# Mutations in a minibinder against an enterococcal DUF1642 domain-containing protein

This site on a DUF1642 domain-containing protein from Enterococcus posed a mixed chemical problem. An exposed strand offered backbone hydrogen bonds, while nonpolar side chains lay beside it among polar loops and acidic residues. Every statement about binding here, like every structure, came from computation rather than experiment.

Target sequence: MNKQEVLKKLEQKKETILRSQKNLLMESELWGLYEARATTFMSAINIVEQLDEPKKVKAPAFVVEYINWCKQHDWQLTAIATTSNAEYFESHSEPSGLHEWIIENYATFLIAIATDDYEVEQEPKWVVKINNMYFLNWGEDGTCPTFVIDDAPGTKEQAEKYESEPEAKSVAEIFGGTVEKV

Starting binder, 73 residues: MPRVDVYIDDDDDDGLVEVTIILYGPDGPMPIRILSRAPLPVVERVVDRFLRRFLRRFGRRFRRFRRRRRRRR

The predicted pose of the binder on its target:
Amino acid sequence: MNKQEVLKKLEQKKETILRSQKNLLMESELWGLYEARATTFMSAINIVEQLDEPKKVKAPAFVVEYINWCKQHDWQLTAIATTSNAEYFESHSEPSGLHEWIIENYATFLIAIATDDYEVEQEPKWVVKINNMYFLNWGEDGTCPTFVIDDAPGTKEQAEKYESEPEAKSVAEIFGGTVEKV
Amino acid sequence: MPRVDVYIDDDDDDGLVEVTIILYGPDGPMPIRILSRAPLPVVERVVDRFLRRFLRRFGRRFRRFRRRRRRRR
């Protein structure tokens, strides 16, 4: 989805909110809620307009899980966009940082739910490779480095995974090898 | 060229080829294990390339790593 398509979808959602707001008593509590939602969409539009060329937004897996849960329960976009609903959801589940992430990344979140076009941000992991082999482990007592030859599909998946590129690099240095992102 | 012993166990029961390389250096024997389910000729080719191109650097680098670990407290 390109920048103009993203902008068009955000403008459409903003206009729907504003149209609904016109039917409410001015300065009522509900009228004020719709005003805040419209202002939030205007902020998201301004951010997108400043981008050179927007790509698919990325969101952590716990955010995508929340979006999918909301859609599975037929929540409207405006309800999904309401951050206190994310706080309520998180209070009844395993703490993940969902509410905090949405607040800190609200424009990204709005783009994701309005376009329904986003990628799960995978945390990078690192493996160590030398020659045509992947590092598996140090053996039972840590004295026998063990490798598997990269000769079949799925071999890379057997390799020891490191959460940190510097850590993987320090292991790779021992063997004169390299690191690969997975 | 450092002295090495190479042992290949191609037990057909599980189809796993296990290569054990014993590298003999100043700090004594250093075992390396290589696993594969590839045909034996493929395994031999990879092991041969590893012995020719990487084994001396492996020995020096692993020895240096162990020395650095002891100094960092």
């Amino acid at each position: 989805m390109n920048k103009q398509e993203v902008l068009k979808k955000l403008e459409q959602k903003k206009e729907t909110i504003l149209r609904s707001q016109k039917n409410l008593l001015m300065e009522s509590e509900l009228w004020g809620l719709y005003e805040a939602r419209a202002t939030t969409f205007m902020s998201a539009i301004n951010i997108v307009e400043q981008l050179d060329e927007p790509k698919k937004v990325k969101a952590p897996a716990f955010v995508v899980e929340y979006i999918n849960w909301c859609k599975q329960h037929d929540w409207q976009l405006t309800a999904i966009a309401t951050t206190s609903n994310a706080e309520y959801f998180e209070s009844h589940s395993e703490p993940s940082g969902l509410h905090e992430w949405i607040i800190e990344n609200y424009a990204t979140f709005l783009i994701a739910i309005a376009t329904d076009d986003y990628e799960v941000e995978q945390e990078p992991k690192w493996v160590v490779k030398i020659n045509n082999m992947y590092f598996l482990n140090w053996g039972e007592d840590g004295t026998c480095p063990t490798f598997v030859i990269d000769d079949a599909p799925g071999t890379k998946e057997q390799a020891e995974k490191y959460e940190s590129e510097p850590e993987a690099k320090s292991v790779a240095e021992i063997f004169g090898g390299t690191v690969e992102k997975v | 060229m450092p002295r090495v012993d190479v042992y290949i166990d191609d037990d057909d029961d599980d189809g796993l080829v296990e290569v054990t390389i014993i590298l003999y250096g100043p700090d004594g024997p250093m075992p390396i294990r290589i696993l594969s389910r590839a045909p034996l000729p493929v395994v031999e080719r990879v092991v041969d390339r590893f012995l020719r191109r990487f084994l001396r650097r492996f020995g020096r680098r692993f020895r240096r790593f162990r020395r650095r670990r002891r100094r960092r407290r």

Initially, the binder's third strand paired with the target backbone at Pro145, Phe147 and Ile149. Its first helix lay against target Ile130, Asn131, Met133 and Ile149, and its second reached target Trp138, Ile174 and Phe175. Each round mutated the running best binder, and only predicted gains were carried forward.

## The third strand and the flanking helices

Round 1 combined p.Ile34Val, p.Val43Met, p.Arg49Ser and p.Phe54Val, with a large predicted loss. Strand residue Val34 still met target Met133 and Ile149, and in the first helix Met43 kept target Ile149 and Ser49 a hydrogen bond to target Asn131. However, Val54 only grazed the target, where phenylalanine had rested against Ile130 and Asn131. Smaller side chains may have left the interface underfilled, although no mutation was isolated.

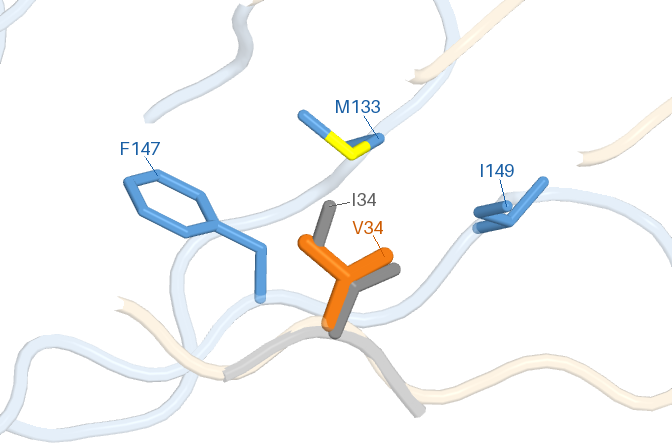
The p.Ile34Val site, with the old side chain gray, the new one orange and target Met133, Phe147 and Ile149 blue. Throughout, dashed lines are the polar contacts of just the one model drawn; the description keeps to bonds found in a majority of the models.

In round 2, p.Asp14Thr, p.Leu23Ile, p.Leu35Arg and p.Arg53Asp were predicted to improve binding and became the running best. Positions 14 and 23 remained off the interface, and Arg35 preserved leucine's backbone pairing and contact with target Thr146. In the first helix, Asp53 formed a hydrogen bond to target Asn131 that arginine had lacked. The binder also shifted, so credit could not be assigned.

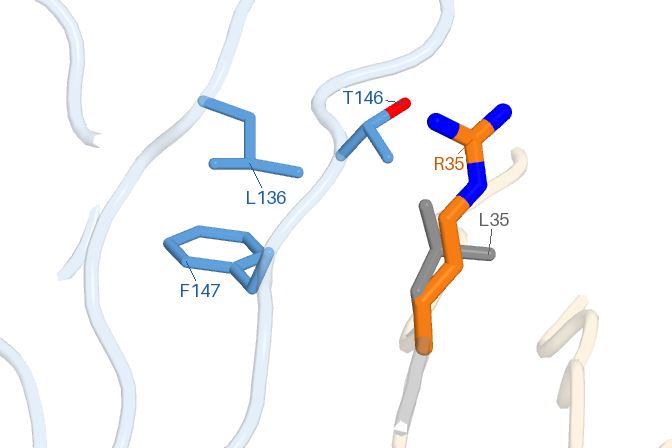
The p.Leu35Arg site with target Leu136, Thr146 and Phe147.

Computed binding went down sharply in round 3 with p.Ser36Asn, p.Phe65Val, p.Arg66Tyr and p.Arg67Asp. Asn36 traded serine's hydrogen bond to target Asp151 for one to the target Ile149 backbone. In the second helix, Phe65 had spanned target Trp138, Pro145, Ile174 and Phe175, whereas valine reached only Ile174. Tyr66 added a bond to the target Thr143 backbone, but Asp67 lost arginine's hold on target Trp138 and Gly142. The new bonds apparently could not offset these losses.

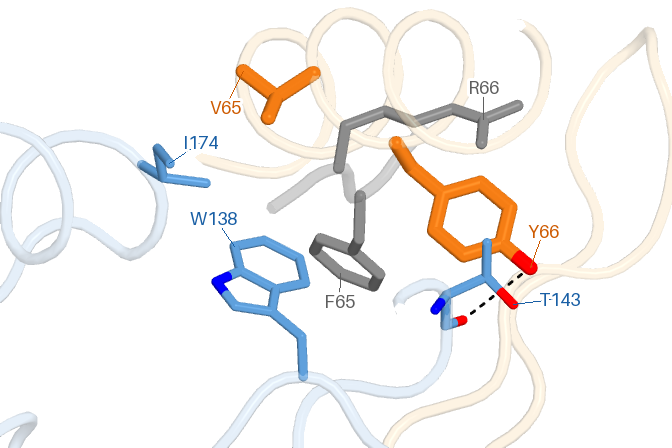
The p.Phe65Val and p.Arg66Tyr sites with target Trp138, Thr143 and Ile174, the old binder overlaid on the new pose.

Round 4 introduced p.Arg33Ala, p.Ser36Trp, p.Phe50Leu and p.Phe58Tyr, which were expected to reduce affinity greatly. The binder could not be placed reliably, leaving its contacts unknown. Previously, Arg33 had touched target Cys144 and Thr146, Ser36 target Ile149 and Asp151, Phe50 target Ile130 and Met133, and Phe58 target Ile174 and Phe175. Lost bulk at 33 and 50, or crowding at 36, might have contributed.

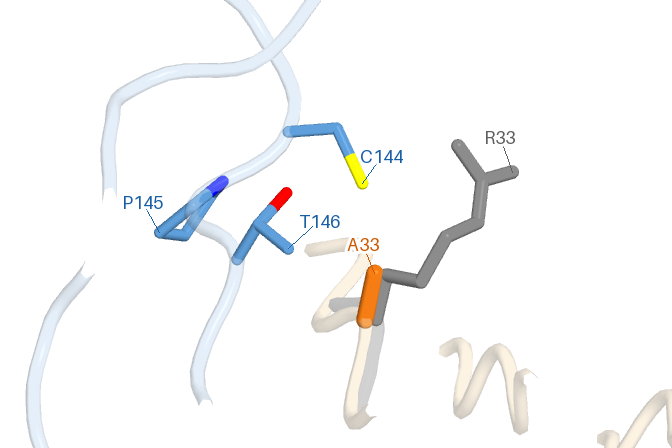
The p.Arg33Ala site with target Cys144, Pro145 and Thr146.

With p.Arg33Glu alone, the round 5 binder was predicted to bind more weakly. Glutamate retained the strand pairing and the contacts with target Cys144 and Thr146, while binder Arg67 disengaged from target Trp138 and Gly142. The charge reversal may have suited this acidic target poorly.

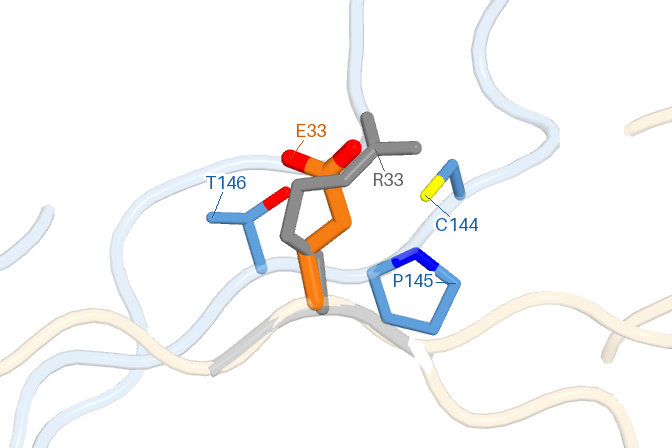
The p.Arg33Glu site with target Cys144, Pro145 and Thr146.

## The nonpolar patch and the strand edge

Round 6 tested p.Phe54Tyr, a predicted loss. This first-helix ring had rested against target Phe175, but tyrosine merely brushed it and neighboring Ile174. A hydroxyl is costly to bury without a partner, which may explain the looser fit.

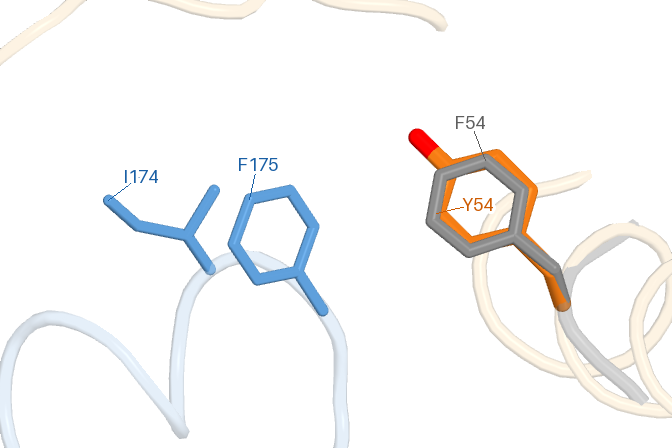
The p.Phe54Tyr site with target Ile174 and Phe175.

In round 7, p.Arg33Glu, p.Arg35Tyr, p.Arg37Ala and p.Arg67Pro were predicted to impair binding. Glu33 and Tyr35 kept their strand contacts, and loop residue Ala37 kept its backbone bond to target Asp151. Pro67, which lacks a backbone NH, no longer engaged target Gly142 or Trp138. Since p.Arg33Glu had been unfavorable alone, the other mutations' effects remained unclear.

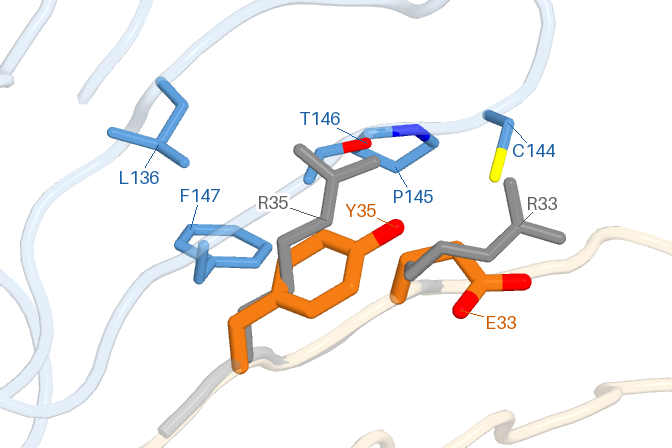
The p.Arg33Glu and p.Arg35Tyr sites with target Leu136, Cys144, Pro145, Thr146 and Phe147.

Round 8, p.Phe58Leu, left computed binding about the same. Leucine in the second helix gave up the ring's contacts with target Ile174 and Phe175, and binder Arg67 also detached, while Arg49 met target Asn131. This ring therefore seemed dispensable.

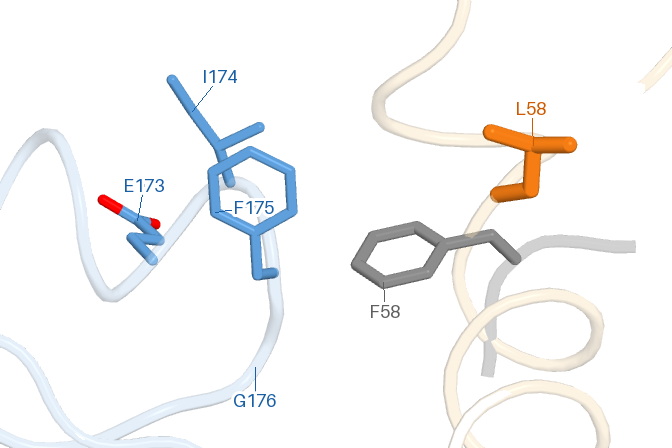
The p.Phe58Leu site with target Glu173, Ile174, Phe175 and Gly176.

A large predicted loss followed p.Ile32Val, p.Ala38Gly, p.Phe50Met and p.Arg69Leu in round 9. Val32 still met target Phe147, but Gly38 kept only its backbone bond to target Asp151, and Met50 retained target Met133 while losing Ile130. Leu69, replacing a noncontacting arginine, skimmed target Gly142. The binder shifted, perhaps because its nonpolar side chains filled the site less well.

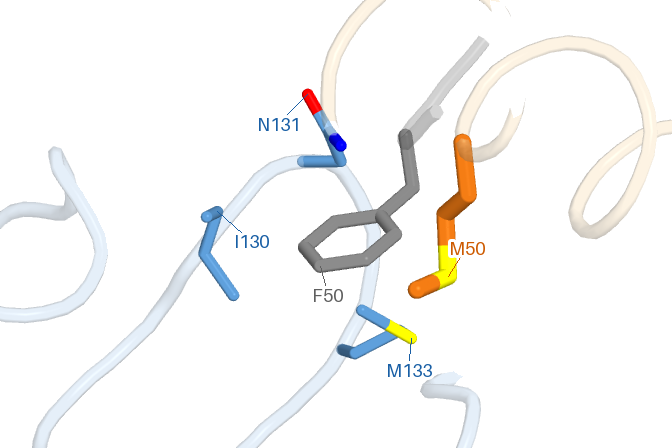
The p.Phe50Met site with target Ile130, Asn131 and Met133.

## The second helix and neighboring positions

In round 10, p.Arg66Glu produced no clear predicted change. Glutamate lost arginine's contact with target Thr143, while binder Arg64 and Arg68 gained target Ile174 and Trp138, respectively. Position 66 appeared peripheral enough to tolerate charge reversal.

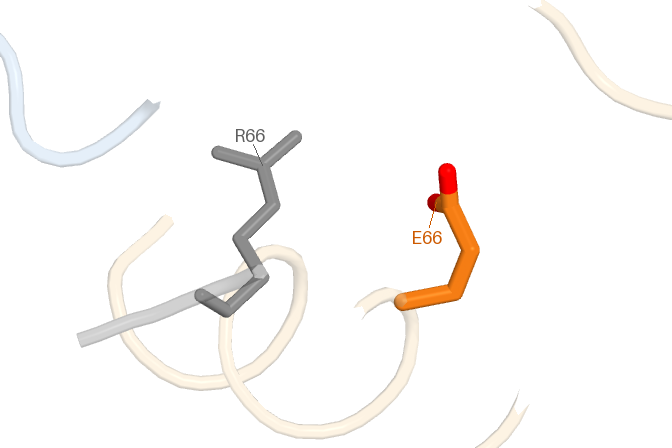
The p.Arg66Glu site, the old binder overlaid on the new pose, with no target residue near enough to show.

Computed binding also held steady with p.Arg57Met in round 11. This loop residue kept target Gly176 and added Phe175, a reasonable partner for methionine. Binder Phe65 meanwhile lost target Pro145 and Phe175, possibly cancelling any benefit.

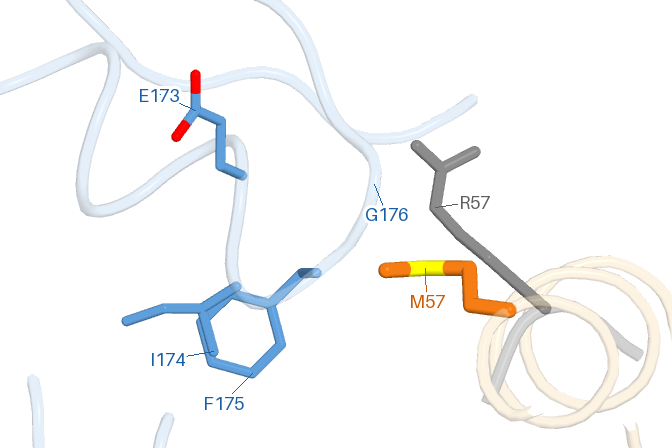
The p.Arg57Met site with target Glu173, Ile174, Phe175 and Gly176.

Round 12 brought p.Arg33Tyr, p.Arg37Val, p.Val43Ile and p.Arg67Lys, and computed binding went down. Tyr33 kept the strand pairing, Val37 the bond to target Asp151, Ile43 target Ile149, and Lys67 target Trp138 and Gly142. These contacts did not explain the loss, although removing positive charge at 33 was again a possible cause.

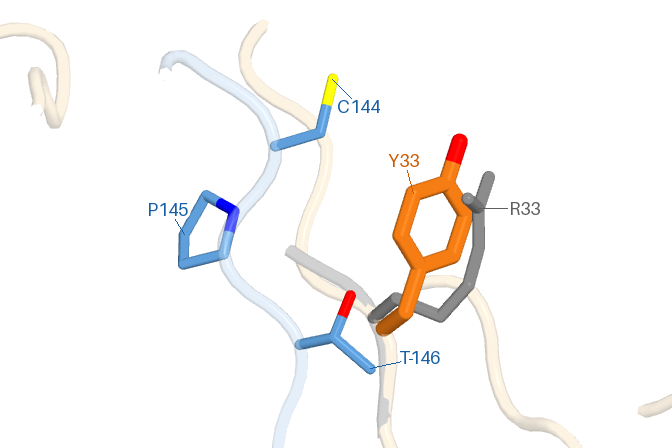
The p.Arg33Tyr site with target Cys144, Pro145 and Thr146.

In round 13, p.Arg69Gln was expected to enhance affinity and became the running best. Arginine had made no lasting contact from this second-helix position, whereas glutamine hydrogen-bonded to the target Gly142 backbone. Its shorter, neutral amide plausibly suited that loop. Other contacts rearranged too, with binder Met30 gaining target Phe175 as Phe65 lost it.

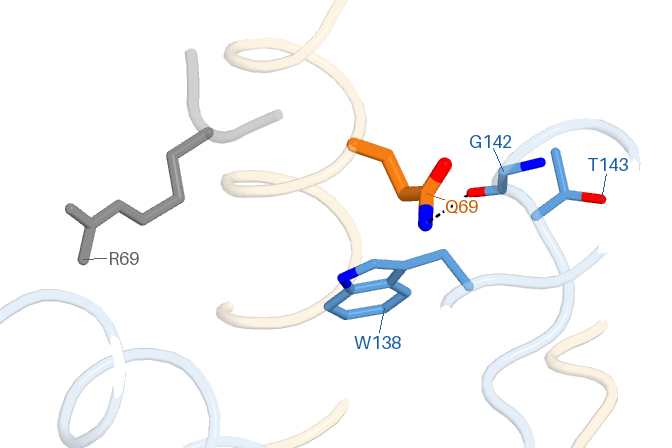
The p.Arg69Gln site with target Trp138, Gly142 and Thr143, the old binder overlaid on the new pose.

## The first helix and outlying positions

Round 14 applied p.Phe54Tyr to this new background, with a large predicted loss. Tyrosine made only glancing contact with target Ile130 and Phe175, and binder Met30, Phe65 and Arg68 lost target Phe175, Pro145 and Trp138, respectively. The hydroxyl again seemed ill suited to these nonpolar surroundings.

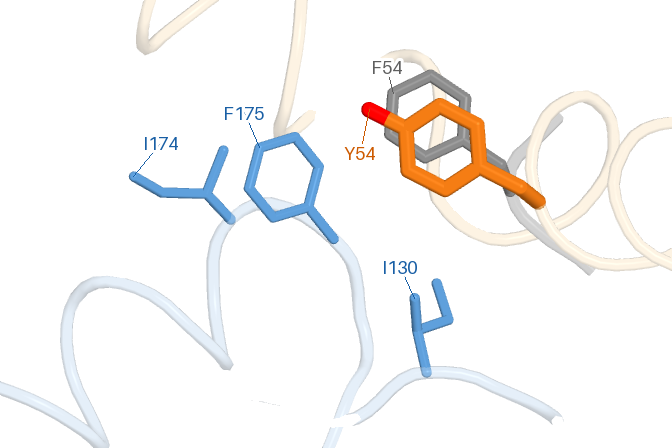
The p.Phe54Tyr site with target Ile130, Ile174 and Phe175.

The round 15 mutation, p.Asp27Ser, was predicted to impair binding. Neither loop residue held a contact with the target, but nearby binder Met30 lost target Phe175. Any effect was presumably indirect, perhaps through loop shape.

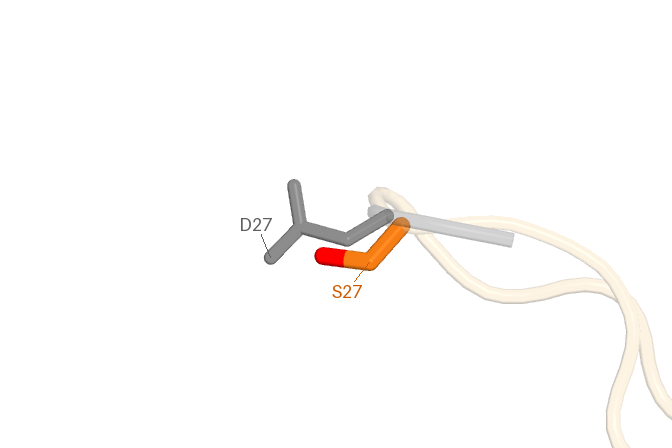
The p.Asp27Ser site, with no target residue near enough to show.

In round 16, p.Arg57His was predicted to be neutral. Arg57 had already left the interface in the running best, and histidine likewise stayed clear.

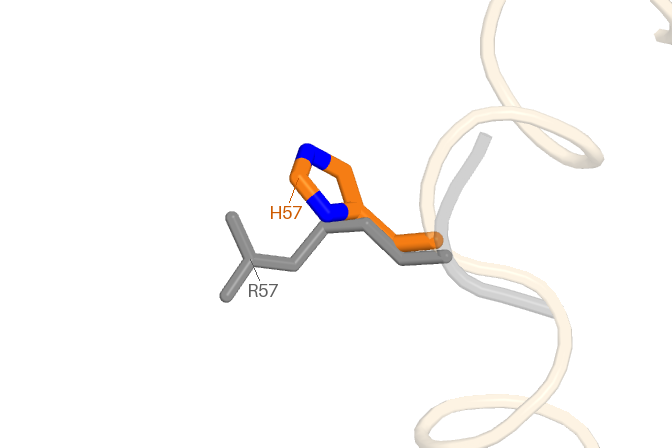
The p.Arg57His site, with no target residue near enough to show.

Round 17, p.Tyr7Phe, scarcely altered computed binding. Neither ring reached the target from the first strand, and the lost contact between binder Arg49 and target Asn131 appeared inconsequential.

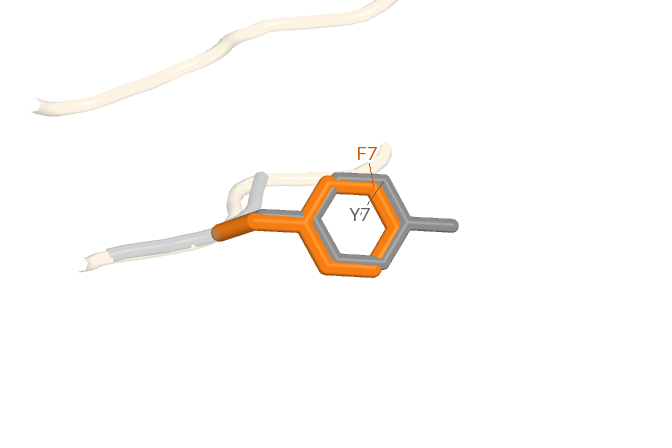
The p.Tyr7Phe site, with no target residue near enough to show.

## The assembled interface

The round 13 design was the overall best and was predicted to bind more tightly than the start, with a confidently modelled interface. It carried p.Asp14Thr, p.Leu23Ile, p.Leu35Arg, p.Arg53Asp and p.Arg69Gln, although Asp53 no longer showed its hydrogen bond.

Final binder: MPRVDVYIDDDDDTGLVEVTIIIYGPDGPMPIRIRSRAPLPVVERVVDRFLRDFLRRFGRRFRRFRRRQRRRR

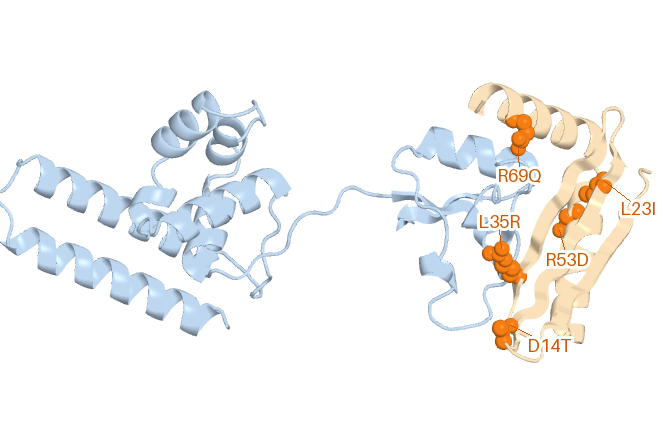
The final complex, target pale blue and binder pale orange, with side chains that differ from the start as orange spheres.

The predictions favored a binder strand paired through positions 33 and 35 with target Pro145, Phe147 and Ile149, preferably with arginine at 33. Nonpolar binder residues Ile32, Ile34, Val43, Val46 and Phe50 covered target Phe147, Ile149, Met133 and Ile130, and small Ser36 and Ala38 met target Asp151. Phenylalanine was favored at 54, against target Phe175, and glutamine at 69, against the target Gly142 backbone. In the second helix, Phe65 and Arg68 flanked target Trp138, and Arg64 formed a salt bridge with target Glu173.

Positions 7, 57, 58 and 66 tolerated the single mutations tried. The predictions argued against tyrosine at 54, glutamate at 33 and serine at 27 and, on evidence from combined mutations only, against shrinking the nonpolar side chains at 32, 34, 50, 54 and 65.